The target was the DUF7015 domain-containing protein from Chitinophagaceae.

Target sequence: MYLYQLPANWYTIVPAAGIVKTGGQGGNYTVTFAPGEFAKQIEINIPDATVLDPSNLYALAFTITTIDATGKISQVANSVILQIGAKNNYDGVYTDDFCNYHPSSNPGYTCASTEVELITTGANACKIYWPLAGAFAQPSILGGGFSYFGAQEPEYTVNPSTFAVTVQNAYVGATTFYTMSAGYNSHYDPPSKTFYVKYGYNNPGGVFDPAATREWTQTLKYTGPR

Starting minibinder sequence: MEITVEELKKLLKYAYEKGLLKISPSTFKAILKKIDKMESVTIEVDPKKNYIRIKVTRKDEKGNEKNLILYIEKDGEINPIQFEQ

Backbone model:
Amino acid sequence: MYLYQLPANWYTIVPAAGIVKTGGQGGNYTVTFAPGEFAKQIEINIPDATVLDPSNLYALAFTITTIDATGKISQVANSVILQIGAKNNYDGVYTDDFCNYHPSSNPGYTCASTEVELITTGANACKIYWPLAGAFAQPSILGGGFSYFGAQEPEYTVNPSTFAVTVQNAYVGATTFYTMSAGYNSHYDPPSKTFYVKYGYNNPGGVFDPAATREWTQTLKYTGPR
Amino acid sequence: MEITVEELKKLLKYAYEKGLLKISPSTFKAILKKIDKMESVTIEVDPKKNYIRIKVTRKDEKGNEKNLILYIEKDGEINPIQFEQ
């Protein structure tokens, strides 16, 4: 993962009293405090957030380079780095009400509920993060207990026109997922901010085989920002 | 077979660096972080199975056992990972 410098043409510093841009790529700014003023707020505007690649972590650094005669610049604390990432419309905290099937470890297709996060990976894509596991993972029940699979990082993609949802494994070279489209309408409902998804593996063409298929049926209900 | 938590961490790091484990980077980092909080390690081999079972445990303030269980298959896939909260 690289920390990318936020390109200067992707943001502006919002004009404000006492904050004046003086030039340069990225900009130099002069900050003037009025009598009795002890703090100023610099507002950063990104007018088109769609230019941000959600898989990148961007950085914007500010450094104090000069000061008037009444002040001194710290030699060790003269800079700050802001980390900036994009969040799509689906990013957030969700309750995952899930049931899962495993031919030997959970043939009863039992259900549980747990908190997850959907973390932006693209304009219309998120990976599911399970805070209890501390990892990207689909919550599961195997042998009566909480479990997950180490080579699986499920990534949900929403069609922005139809709201159909597909799930793929973002861990390349491992398990292939198929999302059910016939017999289950895997989709996102914008008014309720809720995902309704059925997906699994060993299920080519989305066909359930009780001897081989491993499958999840889940409702992800938005509960707030992460 | 018993080893220390530090010995397990070193073995898992070595195996990961050598490409011997099939596990996502986020899951590997999470496993190491959880193992840091643990007190004992038991490694079990079942000759009828194609995996080894590693159980890492501690006791909480109430005396309840908390554990993380790794099933490592012959191809290096850690599948599944089981835990108590």

All structures and all effects on binding described here were computed rather than measured.

The first mutant had histidine in place of the binder's Phe83, and it was predicted to bind far less strongly than the starting design, which remained the incumbent. Phe83, in the fourth strand, had rested against target Trp130, Leu132, Ala133, Phe146 and Tyr148, while its backbone hydrogen-bonded to that of Phe146. With histidine, no reliable arrangement of the complex emerged. A smaller, more polar ring was presumably a poor match for this hydrophobic, largely aromatic patch.

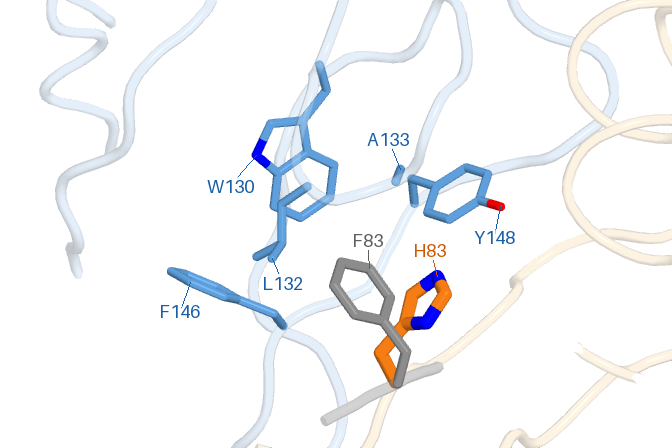
Histidine (new side chain, orange) in place of binder Phe83 (old side chain, gray), with target Trp130, Leu132, Ala133, Phe146 and Tyr148 in blue. Here and below, any dashes link polar atoms that lie close in one sampled model; some don't hold up in repeat predictions, and the text doesn't count them.

With leucine in place of Thr27, in the binder's second helix, the next mutant performed much worse than the incumbent in the prediction and was dropped. The threonine had lain against target Tyr148 and Gly150, whereas the leucine form could not be placed on the target with confidence. Glycine lets a partner come close to the backbone, so there may have been too little room for the longer side chain.

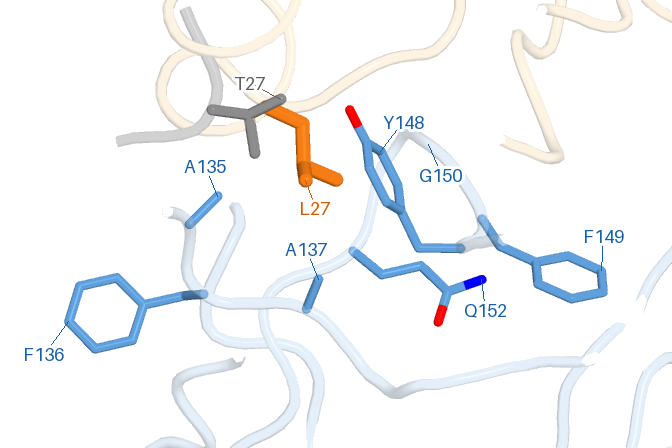
Leucine in place of binder Thr27, with target residues including Phe136, Tyr148, Phe149 and Gly150.

With phenylalanine in place of Gln82, in the binder's fourth strand, predicted binding was essentially preserved. The glutamine had donated a hydrogen bond to the backbone of target Leu142. Phenylalanine could not do so and only grazed target Phe146, which suggested that the bond was dispensable in this design. The change offered no advantage and was not kept.

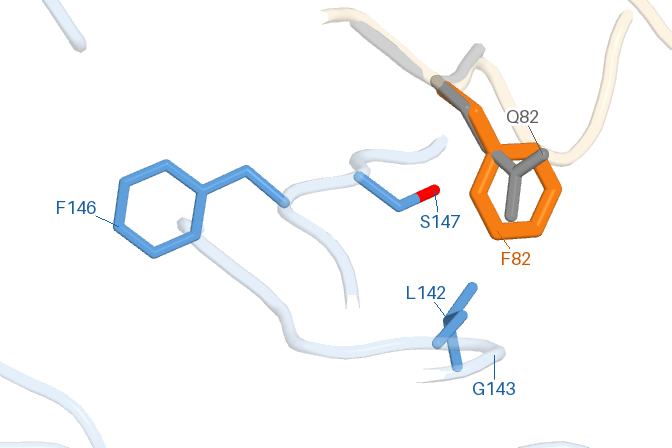
Phenylalanine in place of binder Gln82, with target Leu142, Gly143, Phe146 and Ser147.

Tyrosine in place of the binder's Phe83 was predicted to impair binding severely and was discarded. Although it added only a hydroxyl group to the ring that had nestled among target Trp130, Leu132, Ala133, Phe146 and Tyr148, the mutant had no well-defined binding mode. Aromatic character alone was therefore insufficient. The site may have lacked either the space for the hydroxyl or a hydrogen-bonding partner to repay its burial.

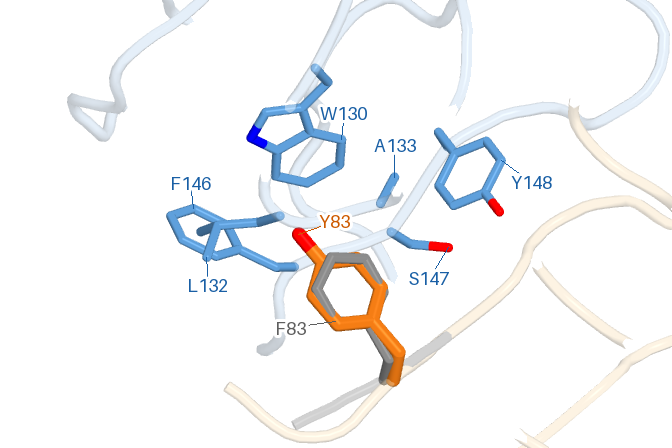
Tyrosine in place of binder Phe83, with target Trp130, Leu132, Ala133, Phe146, Ser147 and Tyr148.

The variant with proline in place of Lys34, in the binder's second helix, was expected to bind much less strongly than the incumbent and was rejected. Lysine had hydrogen-bonded to the backbone of target Leu132 and leaned on Ala133, and no dependable complex was obtained with proline. Proline has no side-chain donor and also lacks the amide hydrogen that sustains a helix, so the lost contacts, a distorted helix or both could have been responsible.

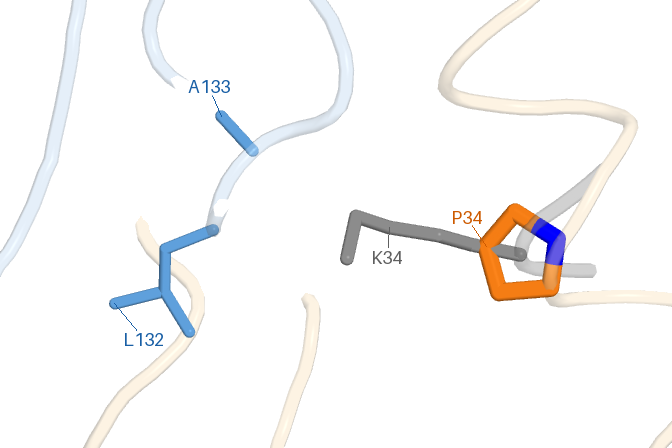
Proline in place of binder Lys34, with target Leu132 and Ala133.

The next mutant combined serine in place of the binder's Ala30 with glutamate in place of its Asn50. It outperformed the incumbent in the prediction and replaced it. Ala30, in the second helix, had touched target Gly134, while serine formed a hydrogen bond to the backbone of neighboring Ala133. A small hydroxyl-bearing residue can reach a backbone group without forcing two surfaces apart. Position 50, in a loop, had no lasting contact with the target before or after. The new bond was a plausible source of the gain, but neither change was tested alone.

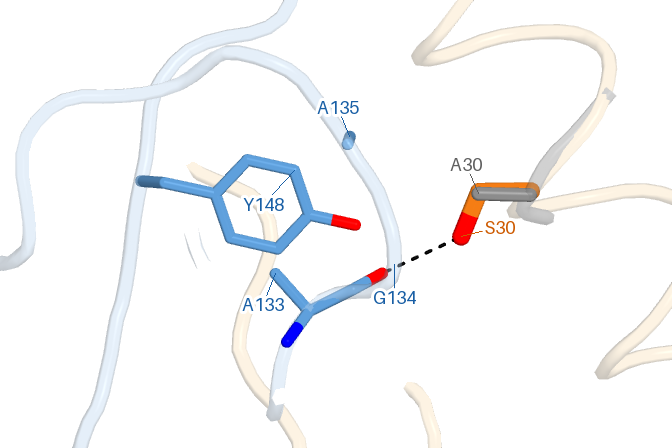
Serine in place of binder Ala30, with target Ala133, Gly134, Ala135 and Tyr148.

With lysine in place of the binder's Phe83, predicted binding was greatly impaired, and the incumbent stood. The ring's contacts with target Trp130, Leu132, Ala133, Phe146 and Tyr148 gave way to a complex with no trustworthy orientation. A flexible, charged side chain would be costly to bury there and could not supply a flat nonpolar face, consistent with the intolerance of polar groups suggested by histidine and tyrosine.

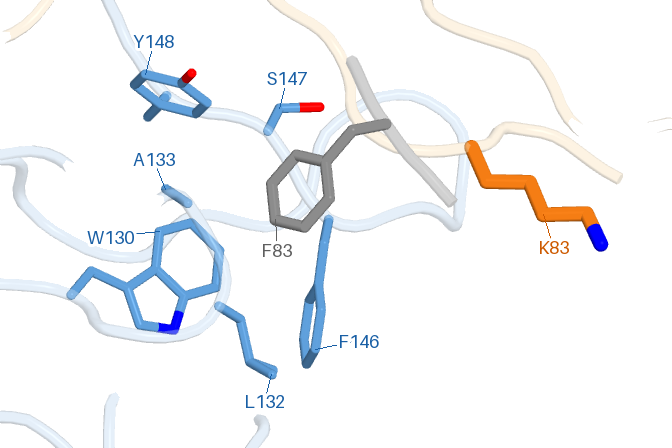
Lysine in place of binder Phe83, with the mutant laid onto the earlier design's pose beside target Trp130, Leu132, Phe146 and Tyr148.

Valine in place of Ile23, in the loop before the binder's second helix, was predicted to improve binding, and this mutant became the incumbent. Both residues touched target Gly150 and made a backbone hydrogen bond to Tyr171. The differences lay along the helix, where binder Ser26 gained contact with target Ala135, Thr27 regained contact with Gly150, and Ser30 settled against Gly134. Trimming one carbon from the branched side chain may have let the helix sit more snugly.

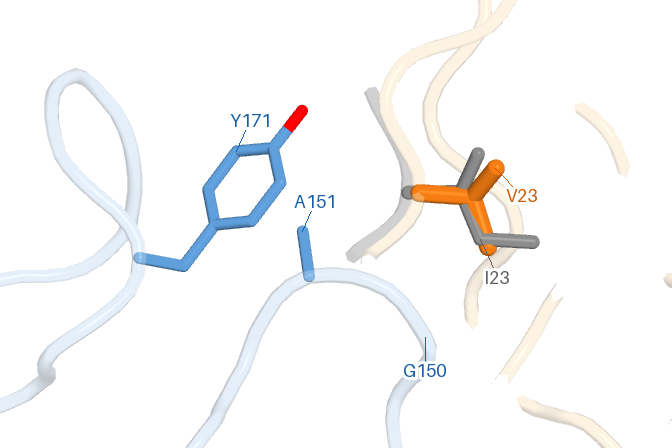
Valine in place of binder Ile23, with target Gly150, Ala151 and Tyr171.

A mutant with valine in place of the binder's Gln82 was predicted to bind far less strongly and was set aside. The hydrogen bond to the backbone of target Leu142 disappeared, and valine only brushed Phe146 and Ser147. Binder Pro80 also lost contact with target Leu142, as did binder Ser26 with the side of target Phe136 on which it had packed. Because phenylalanine had been tolerated at position 82, albeit in the starting design, this wider loosening seemed a likelier cause than the missing bond alone.

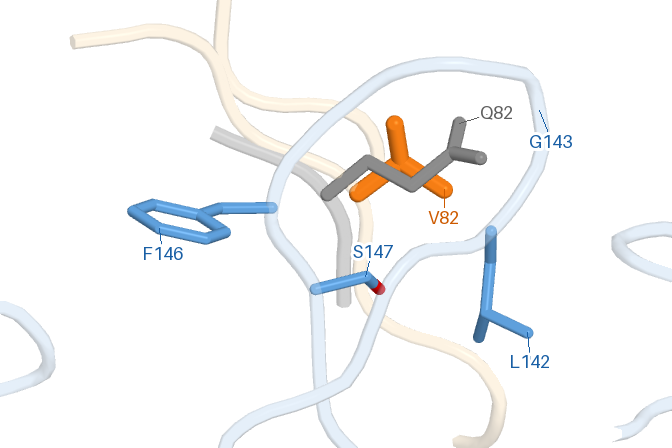
Valine in place of binder Gln82, with target Leu142, Gly143, Phe146 and Ser147.

The form with asparagine in place of Pro80 and glutamine in place of Phe83, both in the binder's fourth strand, performed far worse than the incumbent in the prediction and was not retained. The binder adopted a different pose. Proline had rested on target Leu142 and Phe149, but asparagine made only glancing contact with Phe146. Gln83 lay against target Tyr148 and Gly150, having left most of the hydrophobic patch and the backbone bond to Phe146. The other replacements of Phe83 suggested that its loss could have sufficed, although the effects of the two changes were not separated.

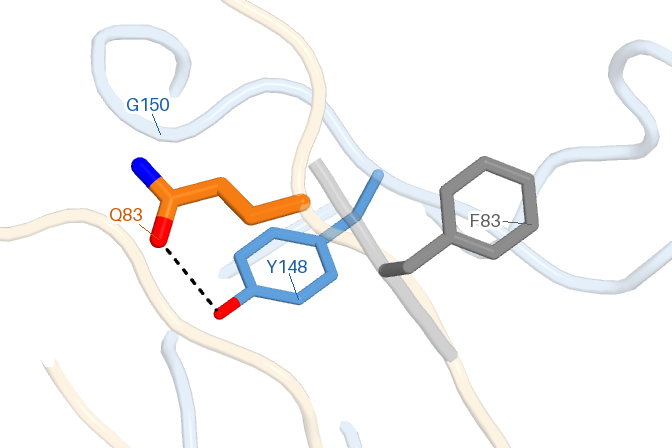
Glutamine in place of binder Phe83, with the old binder laid onto the new pose beside target Tyr148 and Gly150.

With methionine in place of the binder's Gln82, modelled binding was heavily impaired, and the incumbent was kept. Met82 lacked the hydrogen bond to target Leu142 and instead paired its backbone with Phe146, the usual partner of binder Phe83. Likewise, the backbone bond to target Tyr148 passed from binder Ile81 to Pro80, which now also packed on Tyr148, bonded to Ser147 and left Leu142. Binder Ser26 no longer packed on target Phe136. The strand appeared to have slipped by one residue, and its new contacts evidently did not compensate.

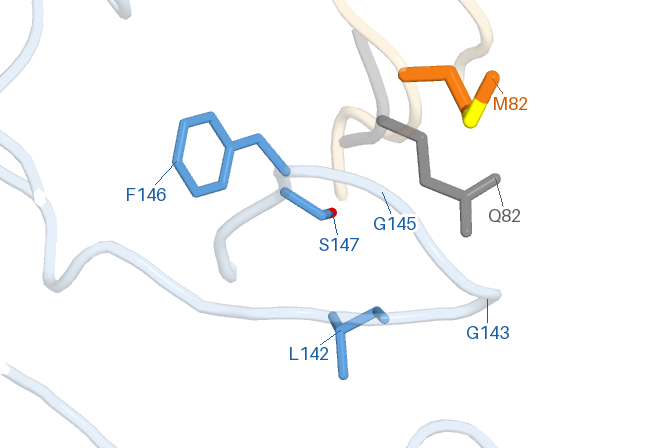
Methionine in place of binder Gln82, with target Leu142, Gly143, Gly145, Phe146 and Ser147.

Aspartate in place of Glu84, in the binder's fourth strand, improved predicted binding and was carried forward in a new incumbent. The change shortened the side chain while keeping its negative charge. Neither residue touched the target persistently, so the contacts did not explain the gain.

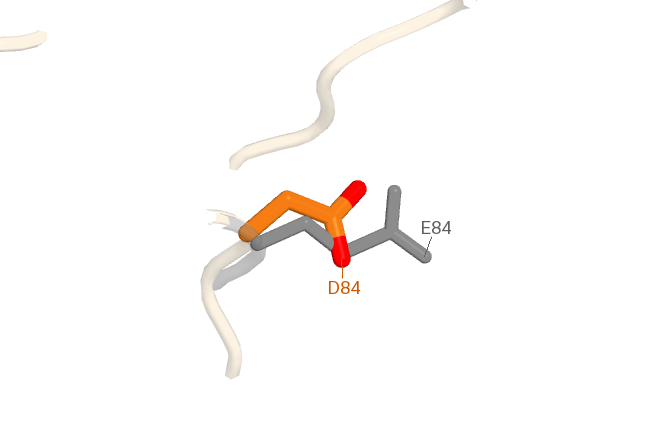
Aspartate in place of binder Glu84, with no target residue close enough to be drawn.

Valine in place of the binder's Gln82, now alongside Asp84, again gave a variant expected to bind much less strongly, and it was dropped. Val82 gave up the bond to target Leu142, packed on Trp130, Leu132, Phe146 and Tyr148, and paired its backbone with Phe146. It had thus moved into the site that Phe83 normally filled, where a small side chain would cover less surface. Glutamine may have helped hold the strand in register by being a poor competitor for that site, although the neutral result with phenylalanine showed that not every hydrophobic replacement was harmful.

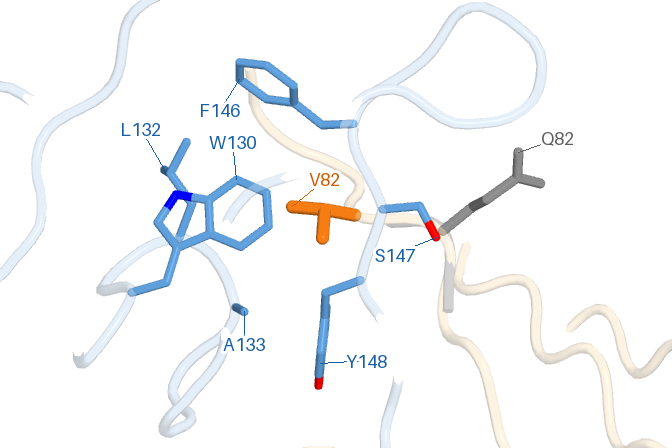
Valine in place of binder Gln82, with the old binder laid onto the new pose beside target Trp130, Leu132, Phe146 and Tyr148.

With leucine in place of Glu77, in the loop leading into the binder's fourth strand, the mutant fared far worse than the incumbent in the prediction and was discarded. Glutamate had lain against target Ala151, whereas leucine found no stable contact. That modest loss did not readily account for so large an effect. The change may have disturbed the loop, in which the adjacent Ile78 bonded to the backbone of target Gly150.

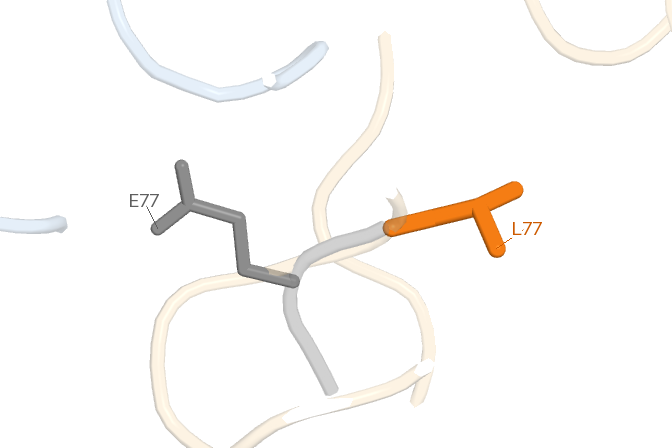
Leucine in place of binder Glu77, with the old binder laid onto the new pose and no target residue close enough to be drawn.

With leucine in place of Ala15, in the binder's first helix, predicted binding was about unchanged, and the change was not adopted. Neither side chain engaged the target consistently, and the added bulk was apparently accommodated away from the interface.

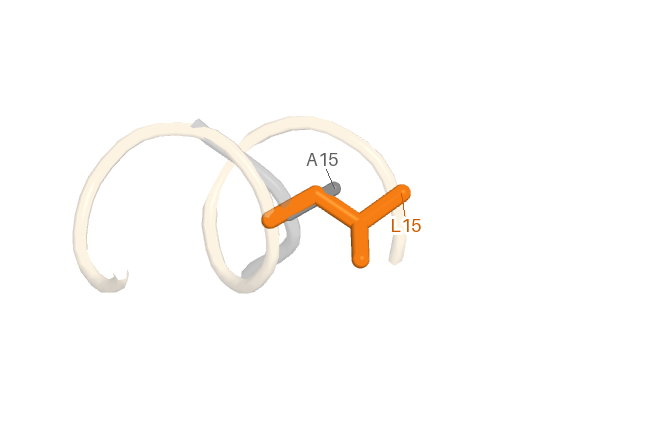
Leucine in place of binder Ala15, with no target residue close enough to be drawn.

The best design overall carried Val23, Ser30, Glu50 and Asp84. It had a confidently modelled interface and was predicted to bind far better than the starting design.

Final sequence: MEITVEELKKLLKYAYEKGLLKVSPSTFKSILKKIDKMESVTIEVDPKKEYIRIKVTRKDEKGNEKNLILYIEKDGEINPIQFDQ

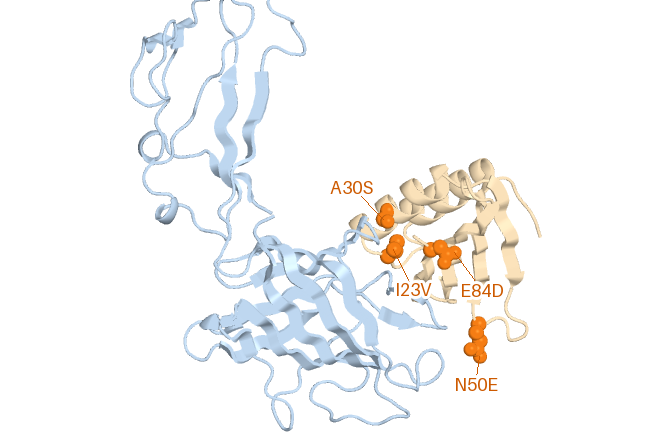
The whole final complex, with the target in pale blue, the binder in pale orange and the side chains that differ from the start as orange spheres.

The predictions favored a binder whose fourth strand and preceding loop paired with the target's backbone, joining binder Ile78, Ile81 and Phe83 to target Gly150, Tyr148 and Phe146, respectively. The clearest requirement was phenylalanine at position 83, against the hydrophobic patch around target Trp130, Leu132 and Phe146, where every more polar replacement was heavily penalized. Glutamine at 82 and glutamate at 77 were best retained, as was Pro80 beside target Leu142, although it was never changed alone.

Along the binder's second helix and the loop before it, the predictions favored compact side chains, with valine at 23 and threonine at 27 against target Gly150. Hydrogen-bond donors completed this face: binder Ser24 and Ser26, both untested, reached target Glu153, while Ser30 and Lys34 reached the backbone of Ala133 and Leu132. Aspartate was preferred at 84 for no evident reason, and serine at 30 and glutamate at 50 were supported only as a pair. The changes to avoid were leucine at 27 or 77, proline at 34, valine or methionine at 82, and any loss of the plain aromatic ring at 83.